This review concerns the 2'-5' RNA ligase family protein from Rhizobium, whose sequence here may be only one domain of the full protein.

Target: MRALNYPPHITLAVYQEIAVDRMAEAAERVFRIHPAVTLSFSEISYFENEFLVLWARPNDDELLIRLHAALHQEVDPFHCREHYRPGNWVPHCTIATKIPKAKSQPAINWANRNRVQLSVPFDAADCVRFPPVQVLSEVRLASR
Starting binder: SFFVRIPIDLDVDPEIVEENREEAAREQLEEMKAMEAMLENPGAGGKGGSELVELTSDDPHENFQQLKASFEAYLASQ

Predicted complex (target, then binder):
Amino acid sequence: MRALNYPPHITLAVYQEIAVDRMAEAAERVFRIHPAVTLSFSEISYFENEFLVLWARPNDDELLIRLHAALHQEVDPFHCREHYRPGNWVPHCTIATKIPKAKSQPAINWANRNRVQLSVPFDAADCVRFPPVQVLSEVRLASR
Amino acid sequence: SFFVRIPIDLDVDPEIVEENREEAAREQLEEMKAMEAMLENPGAGGKGGSELVELTSDDPHENFQQLKASFEAYLASQ
Repeated sequence: MRALNYPPHITLAVYQEIAVDRMAEAAERVFRIHPAVTLSFSEISYFENEFLVLWARPNDDELLIRLHAALHQEVDPFHCREHYRPGNWVPHCTIATKIPKAKSQPAINWANRNRVQLSVPFDAADCVRFPPVQVLSEVRLASR
Repeated sequence: SFFVRIPIDLDVDPEIVEENREEAAREQLEEMKAMEAMLENPGAGGKGGSELVELTSDDPHENFQQLKASFEAYLASQ
């Protein structure tokens, strides 16, 4: 009934070289009592190089940035891939990946022409190990 | 390695949710490659345009799927 793709989400961090139990404990401490994060979106943007990723930019990300910081207080940013560390992280909600290189310019034209009006209640959190892909935990975020 | 994410919680069959989460994690690896390339050779992120994509549902998940479908239909026509 629902779409086959994973629901809209924000990736807060990508950690490596940390024990599974420690990662699970940190995620539990951050998310068990954290309220859902509702974000609105209007701007469509992209990451461009060899690969193009199309994404929606959250309009007001203050709450999201505080959640990101809280997570990095539990797991040292040294364990986090550079793009997700404080100061480098670009909060985004991915619309499309796997865009053929030949179609990069049409995709950029579309992103530059269009906008959305969308509010999304991010009301869950998960931690996914890879490789191979394995969901370690998921929790529902607290109601307000 | 571990992704730490905040999605919408889908109130659906747990098996379907699990399969969708694993698929999204694989797609996210592609996104991560693009981000890493951006730091070395930054591409310009655009500002949003003026044309509003039509979204017709009061379900945020359905509206996000409509957004994806709108883009995919456009791209296929190119």

Nothing here was measured: the structures and the binding outcomes are all computational predictions.

### V4F/I8M/E27Y

V4F/I8M/E27Y, compared with the running best (here the starting design), was predicted to preserve affinity for the target. V4, in the binder's first strand, packed on target Y15, M23, F31 and L71. F4 kept those contacts and the strand pairing, and also reached A27 and C127. M8 held its pairing with P8 but lost P121, while Y27, on helix 1, newly touched L4 and K98. Position 4 probably tolerated the swap because both side chains are nonpolar. The running best stayed as it was.

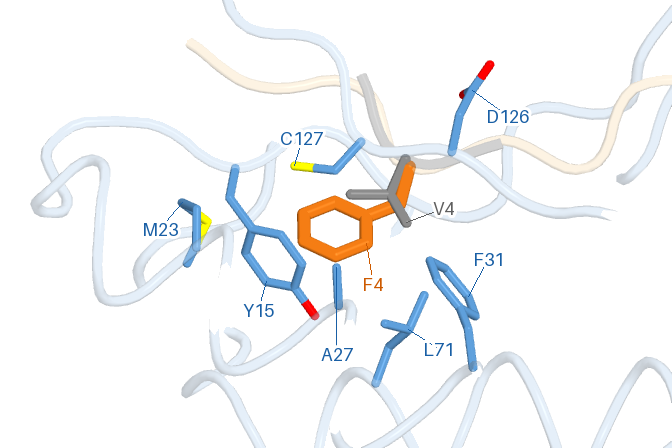
Close-up of V4F, with the old side chain in gray, the new one in orange and target residues including Y15, M23, F31 and L71 in blue. Only one of the repeated predictions is pictured each time, with dashes for its possible hydrogen bonds; the text goes by what most predictions agree on, which may be fewer bonds.

### F64Y/Y74F

Set against the running best, F64Y/Y74F was predicted to match it, and it was not carried forward. Both positions are on helix 2. F64 sat among P8, C93, T94, I95 and L118; Y64 kept only P8 but gained a hydrogen bond to the backbone of T94. F74 still packed on P106 and W110 but lost the hydrogen bond Y74 had made to the P106 backbone. The hydroxyl gained at one position may have offset the one lost at the other.

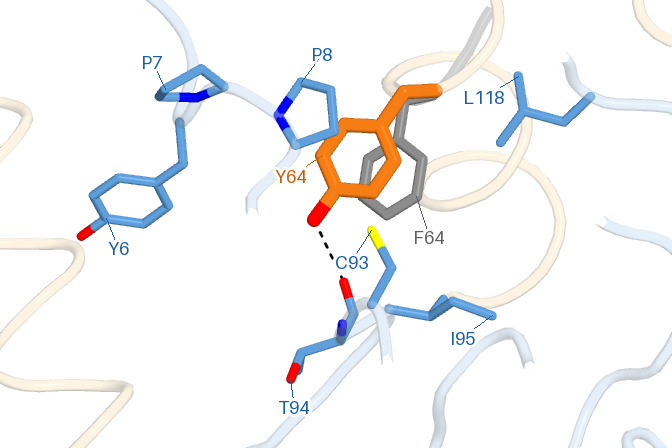
Close-up of F64Y beside target residues P8, C93, T94, I95 and L118.

### R5E/E30G/L55D

The predicted affinity conferred by R5E/E30G/L55D trailed that of the running best by a wide margin, so the design was dropped. R5, in strand 1, had formed a salt bridge with target D126 and paired with its backbone. In the new model the whole pose shifted, and E5 paired with A13 and Y15 instead. G30, on helix 1, made little contact, as E30 had, and D55, in a loop, still sat against L118. Placing a negative charge where R5 had faced D126 is a likely contributor, but the three mutations were not separated.

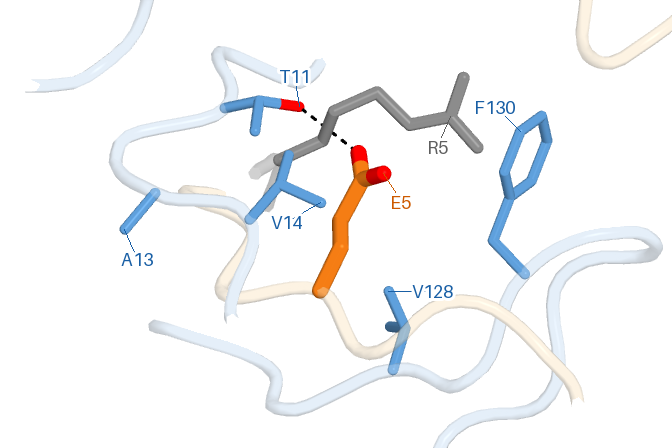
Close-up of R5E, with the old binder laid onto the new pose, near target residues T11, A13, V14 and V128.

### R5Y/E51D

R5Y/E51D likely left complex formation unaffected, according to the predictions, and the running best stood. Y5 gave up the salt bridge with D126 but kept the backbone pairing there, added a hydrogen bond to the same residue, and packed on H9, T11 and V128. D51, in the loop before helix 2, kept its backbone pairing with R113 and R115 and added a salt bridge with R113. An uncharged side chain at position 5 was apparently acceptable next to D126.

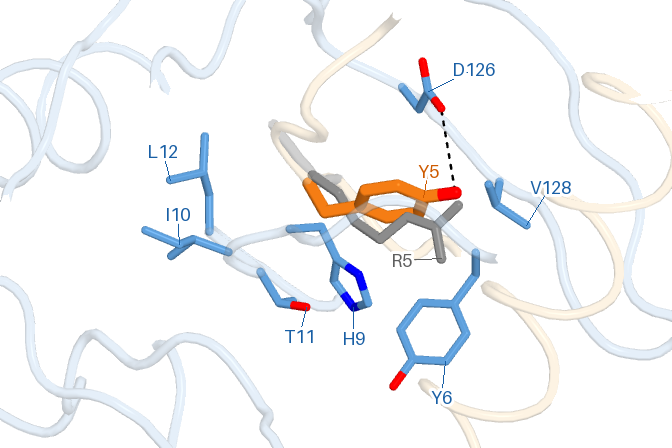
Close-up of R5Y beside target residues H9, T11, D126 and V128.

### D9Y/E31A/K68P

Upon D9Y/E31A/K68P, the complex with the target was predicted to form far less readily, and the running best was kept. D9, at the end of strand 1, had a salt bridge with R140 but also lay close to the like-charged E138. Y9 left that area, pairing with Y15 and packing on Q16, F130 and P131. A31, on helix 1, lost the hydrogen bonds E31 had made to H92 and T94, and P68, on helix 2, nearly lost I95. Tyrosine has no charge to offer the charged patch around position 9, which may have hurt, though any of the three mutations could be responsible.

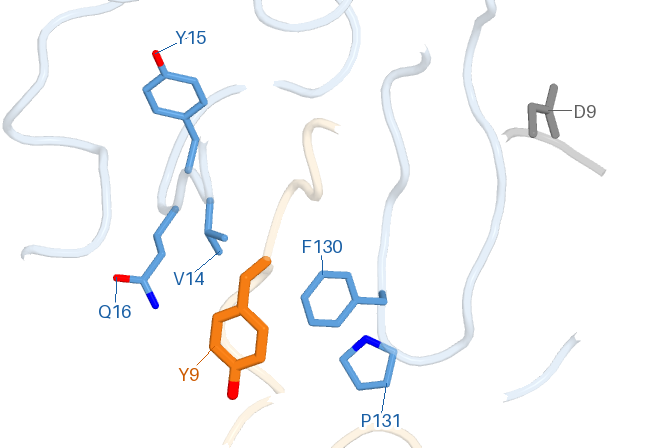
Close-up of D9Y, with the old binder laid onto the new pose, near target residues Y15, Q16, F130 and P131.

### N20D/M32N

N20D/M32N, compared with the running best, was predicted to preserve affinity for the target; neither mutation was kept. Both residues are on helix 1. N20 had packed on L4, N5 and Y6, whereas D20 had no lasting contact. M32 had rested on V14 and R81, and N32 exchanged that packing for a hydrogen bond to Y84. That new polar contact may have made up for some of the lost packing.

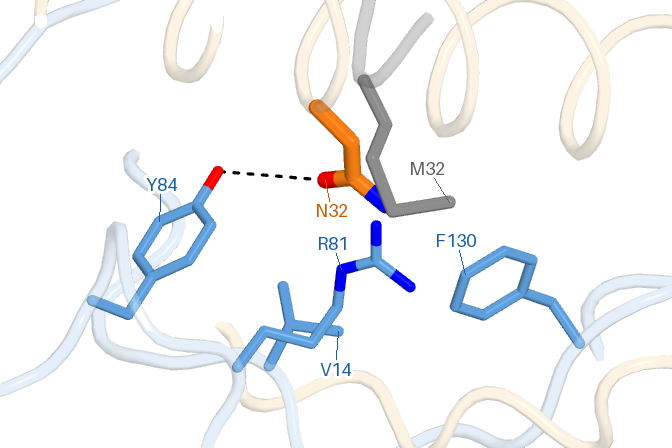
Close-up of M32N beside target residues V14, R81 and Y84.

### K33W/F64M

Measured against the running best, K33W/F64M was another predicted match, and the running best did not change. W33, on helix 1, lost the contact K33 had made with F51 and found no stable replacement. M64 kept P8 but let go of C93, T94, I95 and L118. The contacts do not explain why so much lost packing carried no predicted cost.

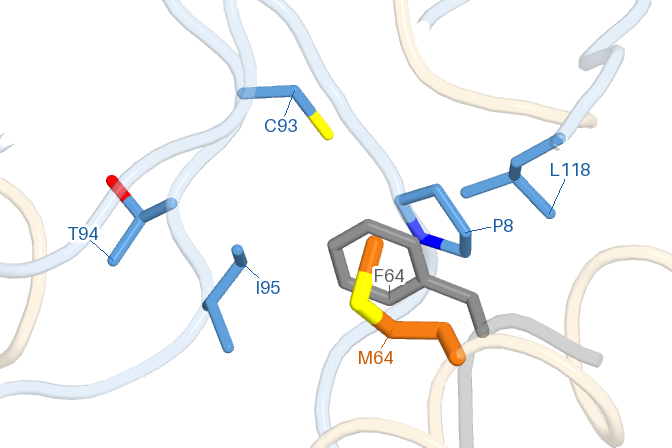
Close-up of F64M beside target residues P8, C93, T94, I95 and L118.

### F64V/Q65M

The predicted affinity conferred by F64V/Q65M equaled that of the running best, which remained in place. V64 is smaller than F64 and held on to P8 and L118 only. M65, next to it on helix 2, made no lasting contact, and Q65 had done little more than graze N5 and Y6. Position 64 again appeared tolerant, perhaps because a nonpolar side chain of any size can still cover P8.

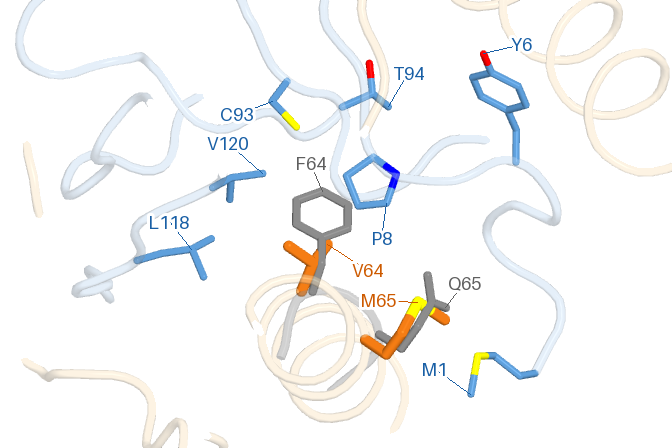
Close-up of F64V and Q65M beside target residues Y6, P8, C93, T94 and L118.

### I8L/D9R

I8L/D9R likely favored complex formation: the design was predicted to be better than the running best and replaced it, carrying L8 and R9 forward. L8 kept the pairing with P8 and the packing on P8, V120 and P121. R9 gave up the R140 salt bridge and formed new ones with D126 and E138, while its backbone still bonded to D123. A positive charge probably suits this acidic pair better than D9 did, although the two mutations were not tested apart.

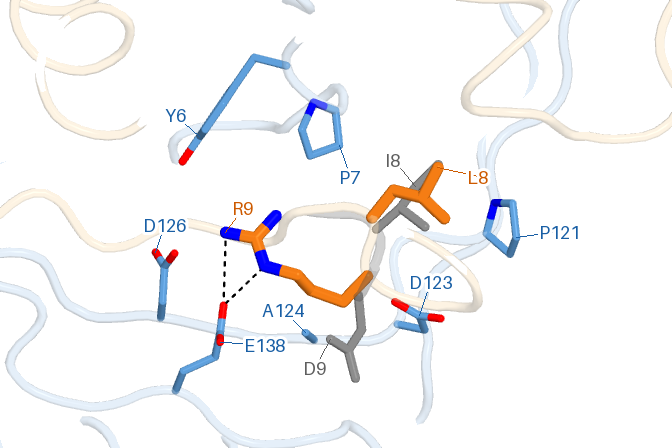
Close-up of I8L and D9R beside target residues P121, D123, A124, D126 and E138.

### P7A/M35Q

Upon P7A/M35Q, the complex with the target was predicted to form more readily, so A7 and Q35 joined the running best. A7, in strand 1, kept the backbone pairing with D123 and A124 but lost the packing P7 had made on A124, A125 and D126. On helix 1, Q35 stayed against F47 and H83, lost H92, and gained a hydrogen bond to Y84. Glutamine's polar end may suit that tyrosine better than methionine's, but the gain cannot be assigned to either mutation.

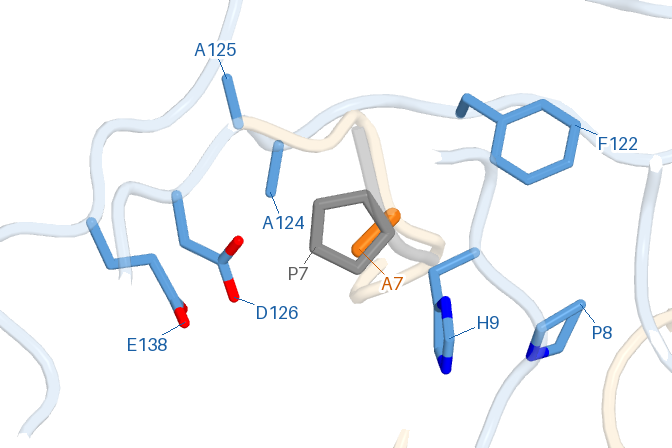
Close-up of P7A beside target residues A124, A125 and D126.

### R9Y/N20Q/K47L

R9Y/N20Q/K47L, compared with the running best, was predicted to reduce affinity for the target sharply, and R9 stayed. Y9 lost the salt bridges with D126 and E138, paired with Y15, and packed on R81, F130 and P131 as the pose shifted. Q20 lost N20's contacts with L4, N5 and Y6, while L47, in a loop, gained contact with N112. Losing the arginine's charge beside two acidic residues is a plausible cause, though the mutations were made together.

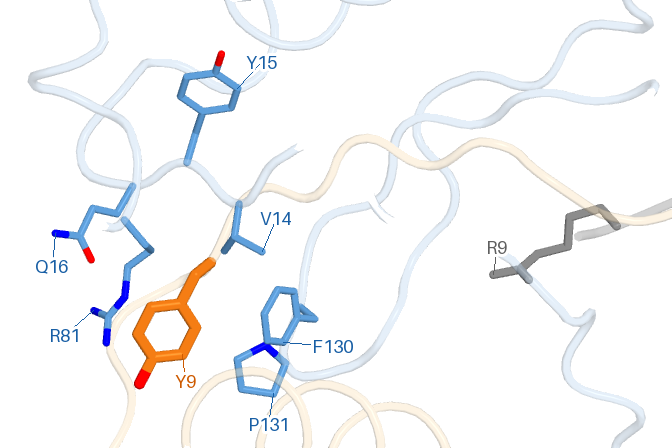
Close-up of R9Y, with the old binder laid onto the new pose, near target residues Y15, R81, F130 and P131.

### A24I/L55H/Y74Q

Alongside the running best, A24I/L55H/Y74Q was predicted to match it, and nothing was carried forward. I24, on helix 1, kept Y6 and added L4 and H9. H55 stayed on L118 and gained a hydrogen bond to the Q117 backbone. Q74 kept W110 but lost both its packing on P106 and its hydrogen bond to the P106 backbone. The gains at positions 24 and 55 may have covered the loss at 74.

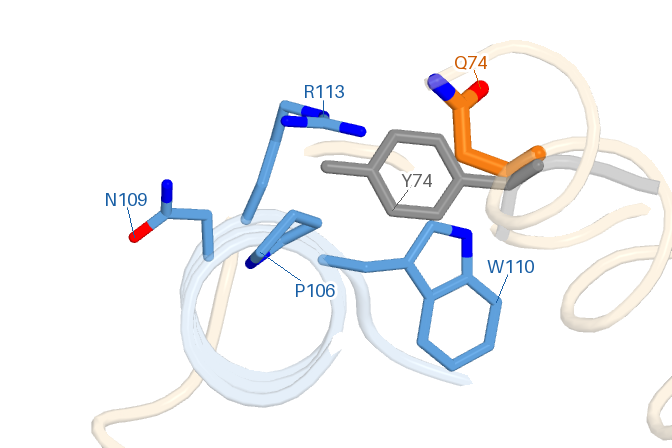
Close-up of Y74Q beside target residues P106 and W110.

### F2Y/A34D/L55Y

The predicted affinity conferred by F2Y/A34D/L55Y equaled that of the running best, which was retained. F2, in the loop leading into strand 1, had packed on several residues, including I18, V20, M23 and R129. Y2 kept V20 and R129 and gained a hydrogen bond to the I18 backbone. D34, on helix 1, bonded to the backbone of F51, and Y55 added V116 to L118. These new polar contacts perhaps balanced the packing lost at position 2.

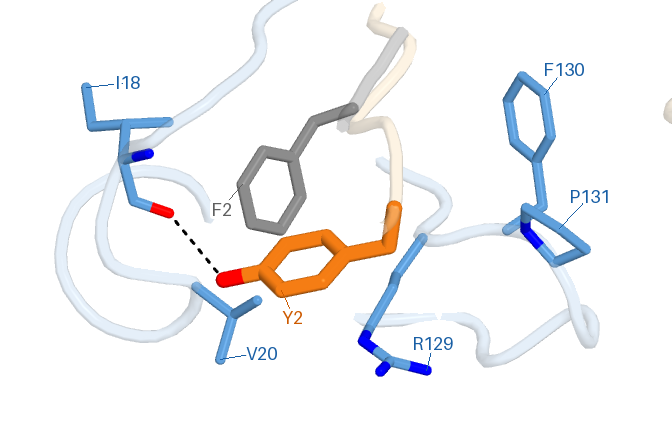
Close-up of F2Y, with the old binder laid onto the new pose, near target residues I18, V20 and R129.

### R5T/E31D/E72Y

R5T/E31D/E72Y likely favored complex formation: it was predicted to be better than the running best, and T5, D31 and Y72 were carried forward. T5 lost the salt bridge with D126, kept T11, and moved its backbone pairing to V128. D31 preserved the hydrogen bonds to H92 and T94. On helix 2, Y72 gave up E72's hydrogen bond to the A3 backbone but packed on M1, R2 and A3. Tyrosine's larger aromatic surface may suit that spot, but no variant isolates its share.

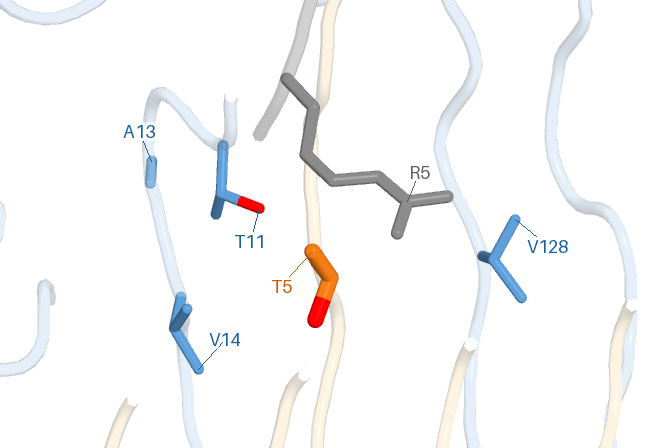
Close-up of R5T, with the old binder laid onto the new pose, near target residues T11, A13, V14 and V128.

### G48E/F64L

Upon G48E/F64L, the complex with the target was predicted to form as readily as before, so the running best was unchanged. E48, in the loop between the helices, gained contact with S42 and R115, where G48 had scarcely met the target. L64 kept P8 but lost P7, C93 and I95. The negative charge of E48 near R115 may have compensated for the smaller side chain at 64.

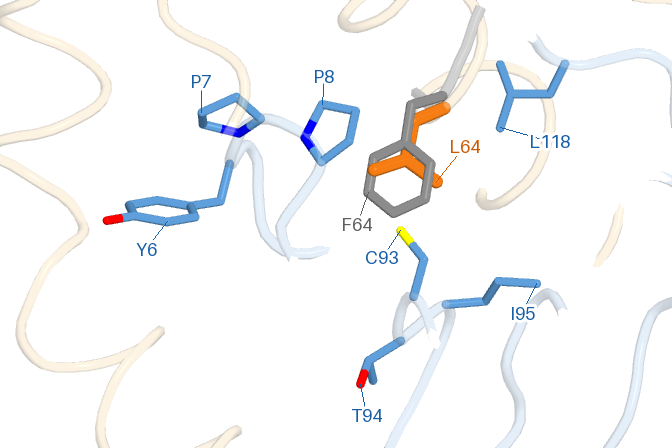
Close-up of F64L beside target residues P7, P8, C93 and I95.

### F3N/E30R

F3N/E30R, compared with the running best, was predicted to preserve affinity for the target, and F3 and E30 remained. N3, in strand 1, kept its pairing with F130 and its contact with V14, lost Q16, and gained a hydrogen bond to R81. R30, on helix 1, lost the salt bridge with K98 but kept the hydrogen bond to T97 and added F51. The bond to R81 may have offset some of the lost charge pairing.

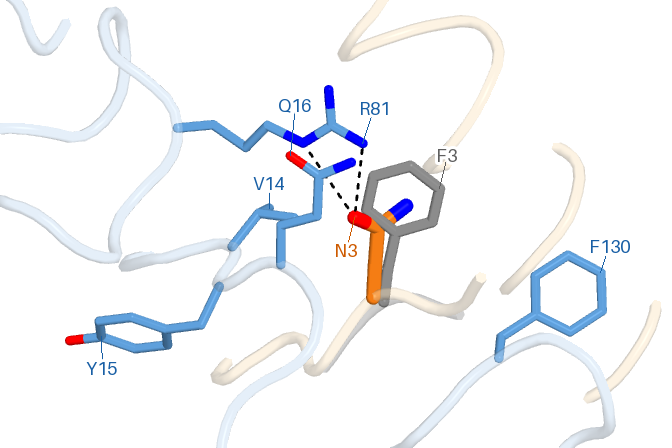
Close-up of F3N beside target residues V14, Q16, R81 and F130.

### L67I/L75M

Judged against the running best, L67I/L75M was predicted to match it and was not adopted. Both positions are on helix 2. I67 stayed on I95 and V116 and added L118. M75 kept K103 and A107 and picked up P106, but lost M1 and the backbone hydrogen bond to K103. Swapping one nonpolar side chain for another of similar size probably changed little.

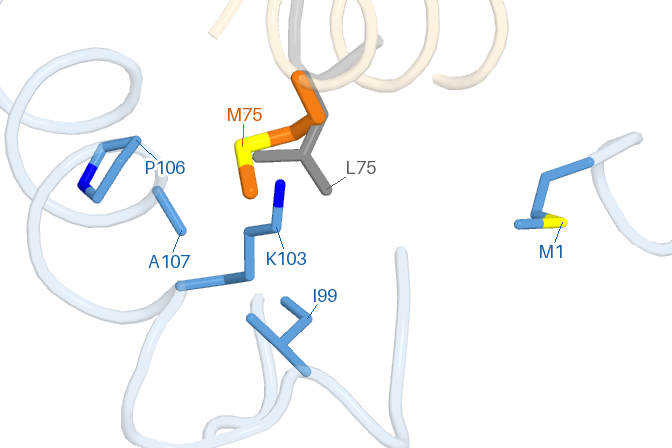
Close-up of L75M beside target residues M1, K103, P106 and A107.

### F3Q/D11Y

The predicted affinity conferred by F3Q/D11Y equaled that of the running best, which again stood. Q3 kept V14, Q16 and the pairing with F130, and added a hydrogen bond to R81. Y11, in the loop after strand 1, lost the salt bridge with R140 but still packed on it, and its backbone still bonded to D123. Removing the negative charge of D11 from beside D123 may have balanced the lost salt bridge.

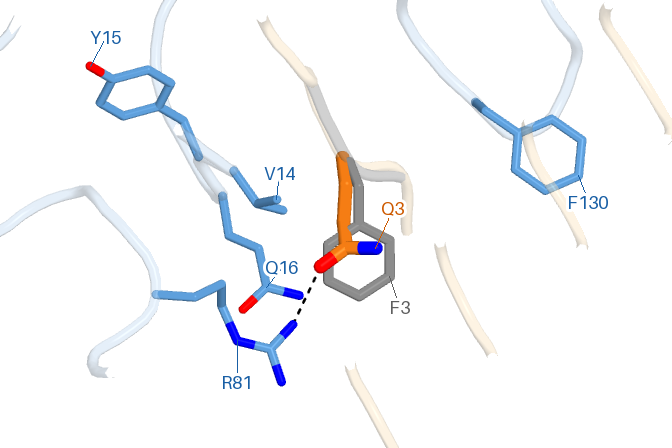
Close-up of F3Q beside target residues V14, Q16, R81 and F130.

### The best design

The overall best was the R5T/E31D/E72Y design, which also carried I8L/D9R and P7A/M35Q. It was predicted to bind far better than the starting design.

Best binder: SFFVTIALRLDVDPEIVEENREEAAREQLEDMKAQEAMLENPGAGGKGGSELVELTSDDPHENFQQLKASFYAYLASQ

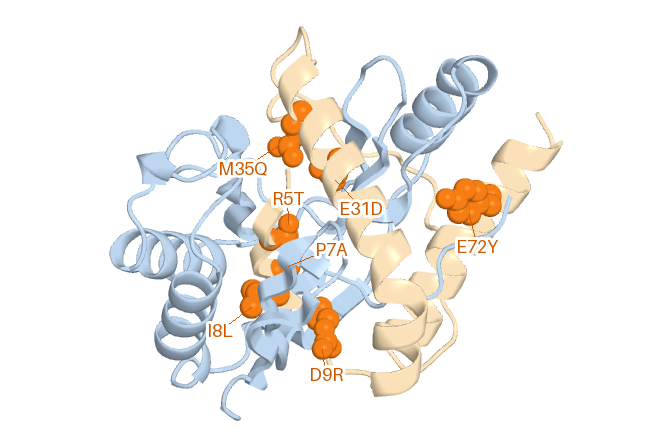
The whole final complex, with the target in pale blue, the binder in pale orange and the side chains that differ from the start as orange spheres.

### What this target wants from a binder

The predictions favor a binder whose first strand pairs with the target's exposed strand edges, from I10 to Y15 and from D123 to F130. Positions 4, 6 and 8 need nonpolar side chains there, facing residues such as M23, F31 and L71. Position 9 favors arginine, which can reach D126 and E138; tyrosine there accompanied large predicted losses twice, each time among other mutations. At position 5, threonine was part of a better design and tyrosine of an equal one, while glutamate, near D126, came with a large loss and is best avoided.

Helix 1 should offer polar or acidic side chains: D31 for H92 and T94, Q35 for Y84, and E30 for K98, although arginine at 30 was tolerated. Helix 2 supplies the nonpolar contacts, with F71 against W110 and its neighbors and Y72 over M1, R2 and A3. Position 64 is forgiving, since tyrosine, methionine, valine and leucine all held level in their sets. So is position 3, where asparagine and glutamine did the same. Position 55 accepted histidine and tyrosine, but aspartate appeared only in a much weaker set, so its effect is unclear. The gains at positions 7, 8, 31, 35 and 72 also came in combination, and testing those mutations singly would show which ones matter.